A nanobody against a DUF3284 domain-containing protein, followed one substitution at a time

The target is a DUF3284 domain-containing protein from Erysipelotrichaceae, and the chain used here may be one domain of it. The binder is a nanobody, a single antibody domain that reaches its target mainly through three loops, CDR1, CDR2 and CDR3. Residues are numbered sequentially along each chain, not by an antibody scheme.

Target sequence: MEITKLLRGKKETCYHIFIESVLADINANSEDGKVYTETDLHPGFTYYKKLQTKMGKAGRVKVELAQLVPNEVYVAKFYSAQGVNTVSYHLEDEDDDLFGITYSEDFVSDKTSKNLNFSLMSKLYARSSKKKMNLMLNQLQALVDSQE

Starting nanobody: QVQLQESGGGLVQAGGSLRLSCAASGRTSLLLAMGWFRKAPGKEREFVAAIDAPLGTIYYADSVKGRFAFSRDNAKNTVYLQMNSLKPEDTAVYYCVAMVLLGGDPRDQDSYIYWGQGTQVTVSS

Folding the sequences together gives this model.
């Protein structure tokens, strides 16, 4: 599922927001005491995070930064027992202080729909909903505005 | 990263009021939500109230609607929870929380990577 929108501001500001957001997540989940910075990130970088389900059971997810093309492409993959979710952002310059953003989600699993844990999936993958995608893009517009 | 400092907890009689405060410091420019969860003995953590920081939308758990009022001071990166008409079942440790993950749900505890140390609220009958 995919959505494309025009946002006000610079695509560089938007890309920086992606990087700072993922660094916060990496550092919150770091077990080695190291504070990661942007220079530590590269395509293929991985980290693990824990998600708690009902009754405190933990699900472990591997996160991979599959593509990092500065100011143009940000792709993350989420590996869980449910399958692999891919989240993609593509940024393009536009005229007059605008940039285009294409947000896409994809999910691949060898499980049937009756075997999927949709409660866990909704925590990892924003589940293809135009309402959730539009809300996230509105949040992103507000963040870009606040940092320019 | 982001540090959260809660204050305002304490002991109060049923029907009374308390006001919780939580100040965020550090790299607060990426905050997408701030809010409160609570943990009572023998119960799971539960959502209390939160704000979508960029958009200003406030969410309440059904159990506290009409009794609790959430507010914020943007200049201080501080949120408040005014708790009125307190009941013994409101007794819990209250945790301030902050979210930086795009696409997170302000009502879901797993969307929050920053947690305060908690402040005890005790409502006597």
């Amino acid at each position: 599922m995919e959505i494309t929108k025009l946002l006000r501001g610079k695509k560089e500001t938007c890309y920086h927001i992606f990087i700072e957001s993922v660094l916060a997540d990496i550092n919150a989940n770091s077990e080695d005491g190291k504070v990661y910075t942007e220079t530590d990130l590269h395509p293929g970088f991985t980290y693990y995070k824990k998600l708690q389900t009902k009754m405190g059971k933990a699900g472990r997810v591997k996160v991979e930064l599959a593509q990092l093309v500065p100011n143009e492409v940000y792709v993350a993959k989420f590996y869980s027992a449910q399958g692999v979710n891919t989240v993609s952002y593509h940024l393009e310059d536009e005229d007059d202080d605008l940039f285009g953003i294409t947000y896409s989600e994809d999910f691949v699993s060898d499980k049937t729909s009756k075997n999927l844990n949709f409660s866990l999936m909704s925590k990892l993958y924003a589940r293809s909903s135009k309402k959730k995608m539009n809300l996230m893009l509105n949040q992103l517009q507000a963040l870009v505005d606040s940092q320019e | 990263q982001v540090q959260l400092q809660e204050s305002g907890g304490g002991l109060v009689q049923a029907g009374g009021s308390l006001r919780l405060s939580c100040a965020a410091s550090g790299r607060t420019s990426l905050l997408l939500a701030m809010g409160w969860f609570r943990k009572a003995p023998g119960k799971e953590r539960e959502f209390v109230a939160a704000i979508d920081a960029p958009l200003g939308t406030i969410y309440y758990a059904d159990s506290v609607k009409g009794r609790f009022a959430f507010s914020r001071d943007n200049a201080k990166n501080t949120v408040y929870l005014q708790m009125n008409s307190l009941k013994p079942e409101d007794t819990a440790v209250y945790y301030c929380v902050a979210m930086v993950l795009l696409g997170g749900d302000p009502r879901d505890q797993d969307s929050y990577i920053y947690w305060g140390q908690g402040t005890q609220v005790t409502v006597s009958s």

The target's site combines helices and a strand. One helical stretch runs from Ile17 to Ala28, and another from Leu135 to Gln147. Beside them lie the strand residues Lys49 to Thr53, the loop residues Lys54 and Met55, and the helical Lys123. The surface is therefore mixed: greasy patches around Phe18, Leu140 and Leu143, acids at Glu20 and Asp25, and several lysines.

In the starting model, the binder's CDR1 uses Arg27 for a salt bridge with the target's Glu20, and Leu30 to cover Ile17 and Glu20. In CDR2, Asp52 hydrogen-bonds to Gln139, while Pro54 and Leu55 rest nearby. CDR3 supplies a hydrophobic run, Val100 to Leu102, then two acids, Asp108 and Asp110, that pair with Lys123.

Structures and outcomes alike are computed: each change in binding reflects how a structure prediction model rates that variant's interface, and nothing here is measured. Each variant is compared with the current lead, which at first is the starting nanobody.

Next to the current lead, the Leu31→Tyr variant is predicted to bind the target about equally well. This CDR1 residue makes only slight contact with the target's Leu143 as leucine, and none that lasts as tyrosine. A position so lightly engaged plausibly has little to lose from a larger, more polar ring. The lead stays as it was.

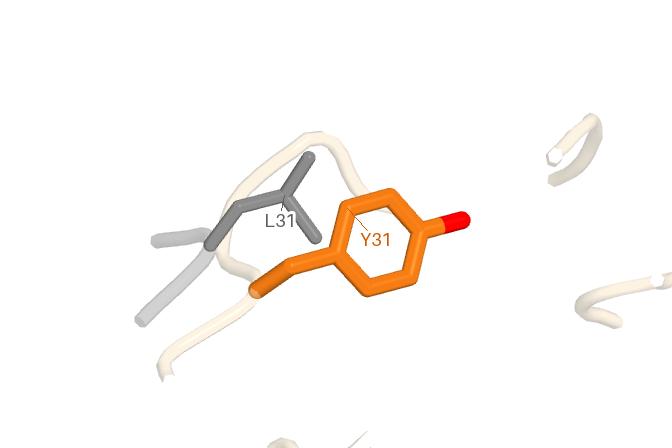
Close-up of Leu31→Tyr, with the old side chain gray, the new one orange and target residues blue wherever drawn, though none is close enough here. These views use one predicted model apiece and draw its polar contacts as dashes; a bond that most other predictions lack is treated as absent in the text.

Against the current lead, Tyr114→Arg is predicted to leave the nanobody a far poorer binder. Tyr114 sits late in CDR3, just touching the target's Ala24. The arginine variant has no reliably modelled placement, so its contacts cannot be read. One likely reason is that a charged side chain suits the surroundings of a small, nonpolar alanine poorly. The lead is unchanged.

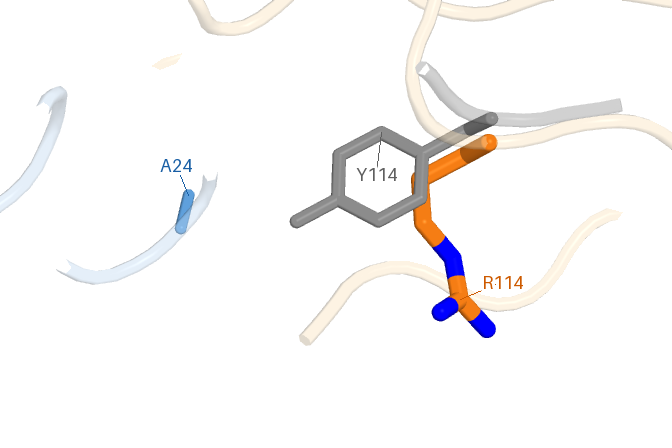
Close-up of Tyr114→Arg, with the target's Ala24.

Leu30→Arg together with Leu31→Arg on the binder: predicted binding far down against the current lead. In CDR1, Leu30 covers the target's Ile17 and Glu20, while Leu31 only grazes Leu143. With both arginines the model settles on no dependable arrangement. Two added charges probably fit a partly greasy contact badly, but the pair cannot show which one matters more. The lead is kept.

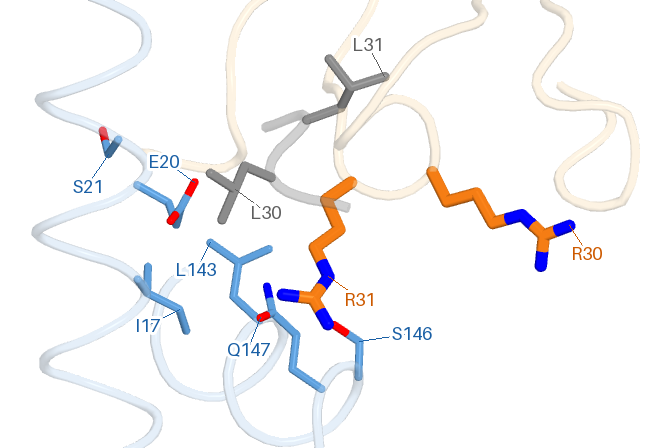
Close-up of Leu30→Arg and Leu31→Arg, laid onto the earlier design's pose, with the target's Ile17, Glu20, Ser21, Leu143, Ser146 and Gln147.

For the Leu101→Tyr variant, the predicted binding affinity improves. In CDR3, Leu101 rests on the target's Asp25. Tyr101 instead packs against Ile17, Phe18, Leu140 and Leu143, and its side chain hydrogen-bonds to the backbone of Met136. There are costs: Val100 loses its backbone hydrogen bond to Ser21, and Asp108 its salt bridge with Lys123. Tyrosine's aromatic ring and polar hydroxyl plausibly suit this mixed surface and outweigh them. This variant becomes the current lead.

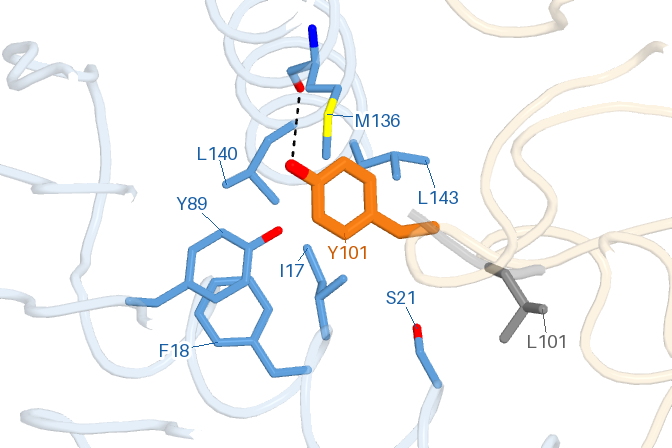
Close-up of Leu101→Tyr, with the target's Ile17, Phe18, Ser21, Tyr89, Met136, Leu140 and Leu143.

Looking at Leu102→Thr with Asp110→Ser, the predicted binding verdict is strongly unfavorable. Both residues are in CDR3: Leu102 lies against the target's Ser21 and Val22, and Asp110 packs on Leu51 while its side chain hydrogen-bonds to the backbone of Gln52. The variant's placement is too uncertain to show what replaces these contacts. Both new side chains are smaller, and threonine is also more polar than leucine, so lost coverage is a reasonable guess. The effects cannot be separated, and the lead stands.

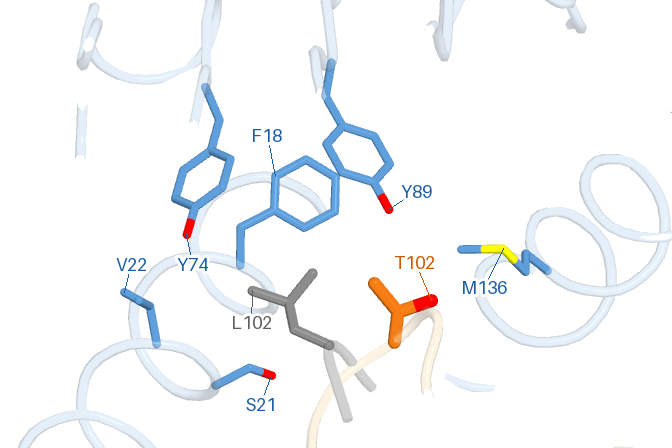
Close-up of Leu102→Thr, laid onto the earlier design's pose, with the target's Phe18, Ser21, Val22, Tyr74, Tyr89 and Met136.

After Ser29→Val and Leu30→His, the nanobody is predicted to hold on to the target much more loosely than the current lead does. In CDR1, Ser29 brushes the target's Leu143, Ser146 and Gln147, and Val29 keeps no lasting contact. His30 still packs on Glu20, as Leu30 did. The whole pose shifts, however, and Tyr101 loses Ile17 while Leu32 loses Gln139. Histidine's greater polarity may contribute, but the pair leaves that open. The lead does not change.

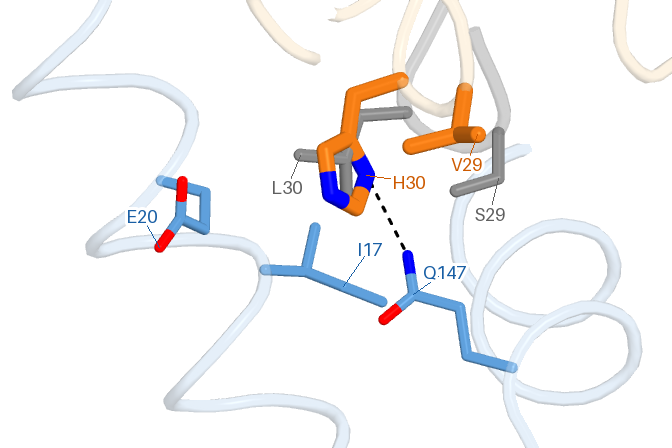
Close-up of Ser29→Val and Leu30→His, with the target's Ile17, Glu20 and Gln147.

Next to the current lead, the variant with Gln109→Thr and Tyr114→His is predicted to bind the target far worse. Gln109, in CDR3, packs on the target's Gln52; the shorter Thr109 only skims Gln52, Lys54 and Lys123. At the end of the loop, Tyr114 touches Ala24 lightly, and His114 touches Ala28 just as lightly. The pose moves, and Val100 and Leu102 gain backbone hydrogen bonds to Ser21 that evidently do not compensate. Thr109's smaller size may weaken its hold, though neither substitution is tested alone. The lead remains.

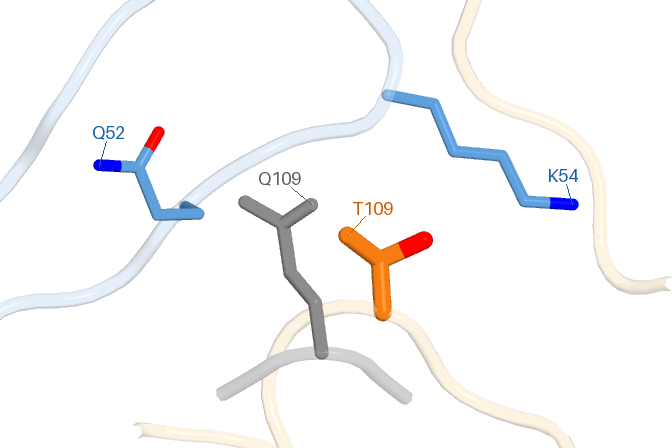
Close-up of Gln109→Thr, with the target's Gln52 and Lys54.

Against the current lead, Leu32→Val is predicted to leave the nanobody a better binder. Leu32, in CDR1, packs on the target's Gln139, whereas Val32 only lightly meets Gln139 and Leu143. The gains lie elsewhere: Pro54 now packs on Gln139, Val100 regains its backbone hydrogen bond to Ser21, and Tyr101 hydrogen-bonds to Asp25 while giving up Ile17 and Phe18. A smaller side chain may let neighboring residues settle better. This variant is the new current lead.

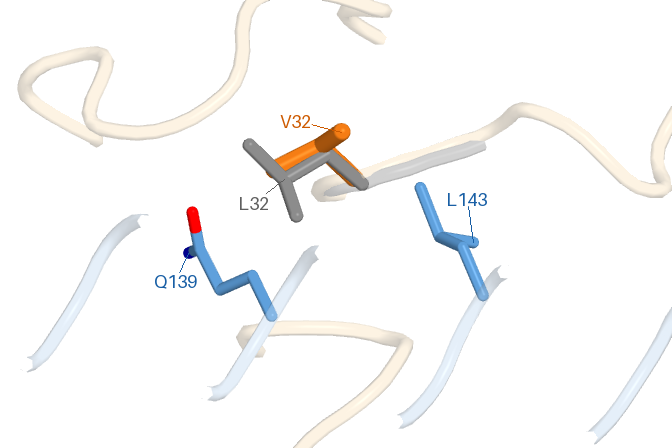
Close-up of Leu32→Val, with the target's Gln139 and Leu143.

Pro54→Phe on the binder: predicted binding far down against the current lead. Pro54, in CDR2, packs on the target's Gln139 and Leu143. Phe54 comes with no trustworthy placement, so its own contacts stay unknown. Phenylalanine is hydrophobic too, which makes its larger size the likelier problem. The lead is retained.

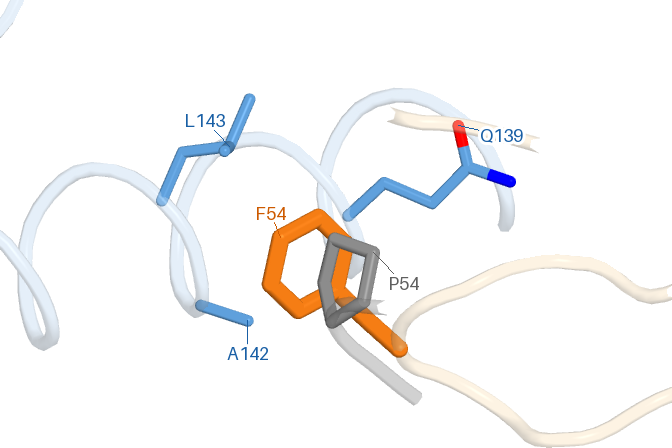
Close-up of Pro54→Phe, with the target's Gln139, Ala142 and Leu143.

For the Ile113→Phe variant, the predicted binding affinity declines sharply. Ile113 lies near the end of CDR3, against the target's Ala24 and Ala28. The model cannot place the phenylalanine version with confidence. Here again one hydrophobic side chain replaces another, so the bulk of the aromatic ring is a plausible cause. The lead carries on unaltered.

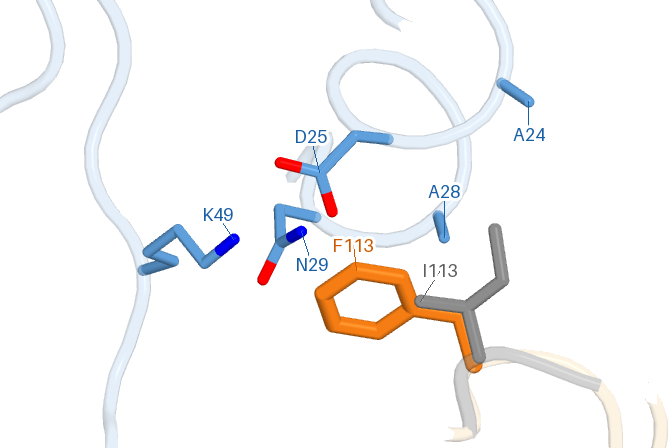
Close-up of Ile113→Phe, laid onto the earlier design's pose, with the target's Ala24, Asp25, Ala28, Asn29 and Lys49.

Looking at Val100→Ala, the predicted binding verdict is strongly unfavorable. In CDR3, Val100 packs on the target's Ala24, and its backbone hydrogen-bonds to Ser21. Alanine has a backbone too, but the variant's pose is too doubtful to tell whether that bond survives. The loss of hydrophobic bulk is the simplest explanation. The lead holds its place.

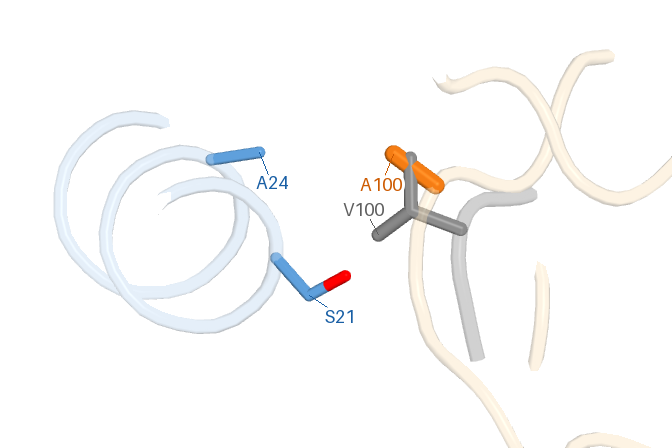
Close-up of Val100→Ala, with the target's Ser21 and Ala24.

After Asp108→Glu and Asp110→Asn, the nanobody is predicted to hold on to the target more tightly than the current lead does. In CDR3, Asp108 merely touches the target's Lys123, while the longer Glu108 packs on it. Asp110 has a salt bridge with Lys123; Asn110 gives that up but keeps its packing on Leu51 and its side-chain hydrogen bond to the backbone of Gln52. Gln109 gains a similar bond to Gln52's backbone, and the framework residue Glu44 packs on Lys54. Glu108 may keep a negative charge close to Lys123 while Asn110 serves as a neutral polar partner, but the credit belongs to the pair. Both substitutions enter the current lead.

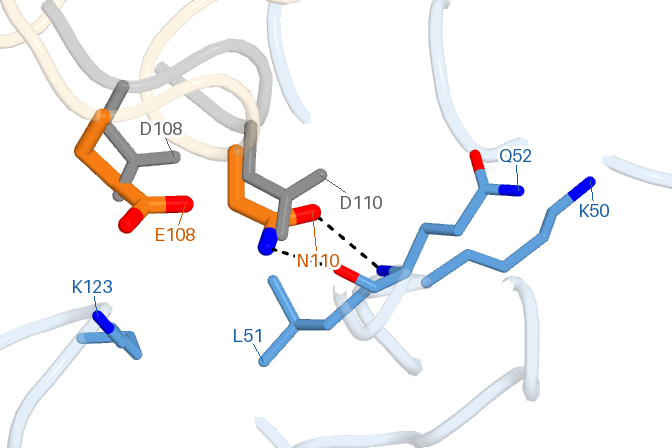
Close-up of Asp108→Glu and Asp110→Asn, with the target's Lys50, Leu51, Gln52 and Lys123.

Next to the current lead, the variant with Asp52→Thr and Asn110→Ser is predicted to bind the target far worse. Asp52, in CDR2, packs on and hydrogen-bonds to the target's Gln139; Thr52 scarcely reaches it. In CDR3, Ser110 loses the bond to Gln52's backbone and only brushes Lys49 and Leu51. The pose shifts, and Leu55 leaves Asn138 and Gln139. Shorter side chains at both sites may explain the loss, in unknown proportions. The lead is not replaced.

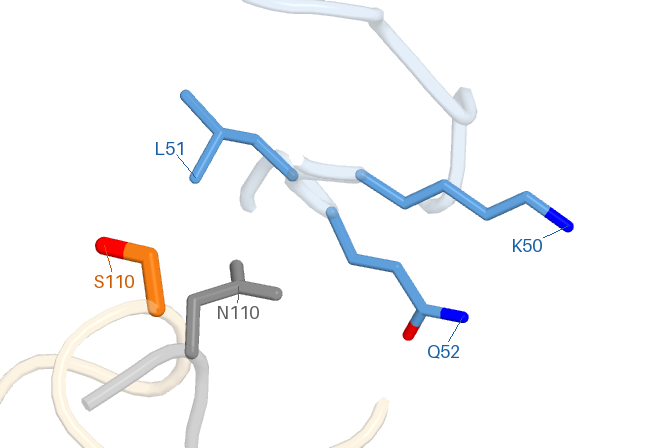
Close-up of Asn110→Ser, with the target's Lys50, Leu51 and Gln52.

Against the current lead, Ser29→Leu with Val32→Leu is predicted to leave the nanobody a far poorer binder. Both CDR1 residues have light contacts: Ser29 with the target's Leu143 and Gln147, Val32 with Gln139 and Leu143. The double variant yields no pose worth reading. Added bulk at two neighboring sites could crowd the loop, but nothing separates the two effects. The lead persists.

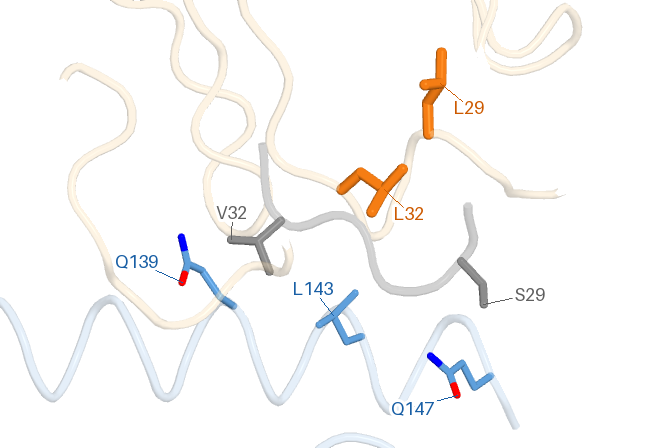
Close-up of Ser29→Leu and Val32→Leu, laid onto the earlier design's pose, with the target's Gln139, Leu143 and Gln147.

Leu30→Phe on the binder: predicted binding far down against the current lead. Leu30 of CDR1 packs on the target's Ile17 and Glu20, and no confident contacts can be assigned to Phe30. Since the replacement is also hydrophobic, greasiness alone does not seem to be enough; the larger ring may not fit. The lead is left in place.

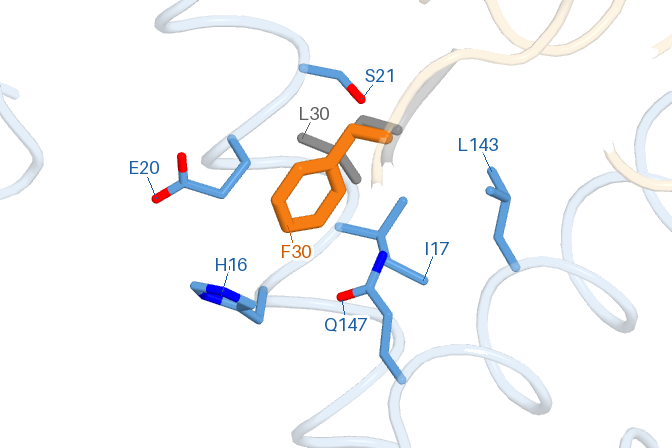
Close-up of Leu30→Phe, with the target's His16, Ile17, Glu20, Ser21, Leu143 and Gln147.

For the variant with Gln109→Glu and Asn110→Asp, the predicted binding affinity declines sharply. In CDR3, Gln109's side chain hydrogen-bonds to the backbone of the target's Gln52, and Glu109 only touches that residue. Asp110 keeps the packing on Leu51 and the bond to Gln52's backbone. Two extra negative charges beside Glu108 may be unwelcome, though the contacts alone do not account for so large a drop. The lead stays put.

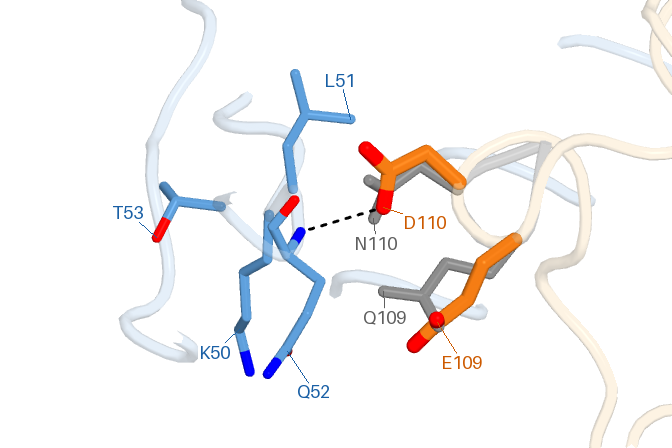
Close-up of Gln109→Glu and Asn110→Asp, with the target's Lys50, Leu51, Gln52 and Thr53.

Looking at Leu55→Gly, the predicted binding verdict is neutral. Leu55, in CDR2, packs on the target's Asn138 and Gln139, and Gly55 has no side chain to do so. Val32 gains packing on Gln139 and Leu143, while Val100 loses its backbone bond to Ser21. The gains and losses may roughly cancel. The lead is not displaced.

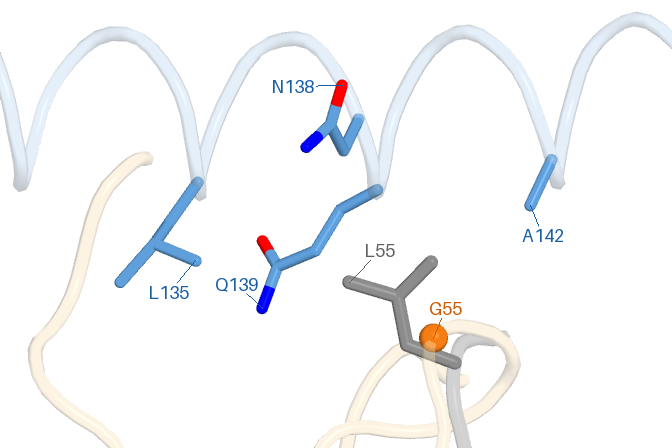
Close-up of Leu55→Gly, with the target's Leu135, Asn138, Gln139 and Ala142.

After Ser29→Lys and Asn110→Ser, the nanobody is predicted to hold on to the target much more loosely than the current lead does. Lys29, in CDR1, touches the target's Leu143 and Gln147 as lightly as Ser29 did. In CDR3, Ser110 loses both the packing on Leu51 and the bond to Gln52's backbone, and Gln109 loses its own bond there. Serine's shorter side chain probably reaches less well, but Lys29 may also contribute. The lead is unchanged.

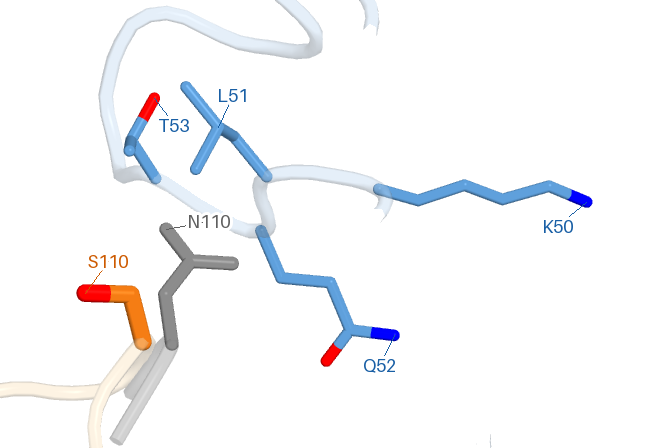
Close-up of Asn110→Ser, with the target's Lys50, Leu51, Gln52 and Thr53.

The overall best is therefore the nanobody carrying Leu32→Val, Leu101→Tyr, Asp108→Glu and Asp110→Asn. It is predicted to bind far better than the starting design, and its interface is modelled with confidence. In that model, Tyr101 packs on and hydrogen-bonds to the target's Asp25 and Lys49, and Leu102 covers Phe18, Met136, Gln139 and Leu140.

Final nanobody: QVQLQESGGGLVQAGGSLRLSCAASGRTSLLVAMGWFRKAPGKEREFVAAIDAPLGTIYYADSVKGRFAFSRDNAKNTVYLQMNSLKPEDTAVYYCVAMVYLGGDPREQNSYIYWGQGTQVTVSS

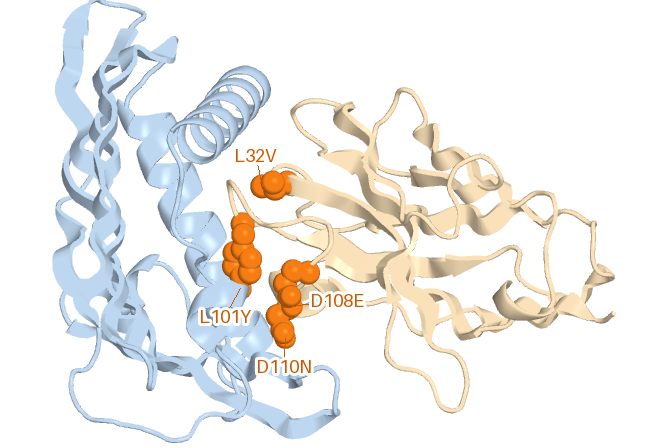
The whole final complex, with the target pale blue, the nanobody pale orange and the side chains that differ from the start shown as orange spheres.

What does this target want from a binder? The predictions favor a CDR3 that does most of the work. At 101 they prefer tyrosine to leucine, an aromatic side chain that can also hydrogen-bond. At 100 and 113 they favor keeping valine and isoleucine: trimming the first to alanine or enlarging the second to phenylalanine costs a great deal. Leucine at 102 looks valuable, though its only replacement, threonine, came with a second change.

Near the target's Gln52 and Lys123, the favored set is Glu108, Gln109 and Asn110. Serine at 110 appears only in pairs that fare far worse, so it is best treated with suspicion, not as proven harmful. Aspartate at 110 works in earlier leads but fails alongside Glu109, so context matters there. Tyr114 is best kept: arginine alone is strongly disfavored, and histidine fares badly in a pair.

In CDR1, the predictions favor leucine at 30 and valine at 32. Position 31 accepts tyrosine, while arginine there is tested only beside a second arginine. Every replacement of Ser29 belongs to a poor pair, which leaves its own role unsettled. In CDR2, a compact proline at 54 is favored over phenylalanine, Asp52 is worth keeping for its contact with Gln139, and position 55 looks tolerant.

The broad advice is to match the greasy patches with hydrophobic side chains of the right size, meet the strand with polar side chains long enough to reach it, and be wary of added bulk or charge where the fit is already close.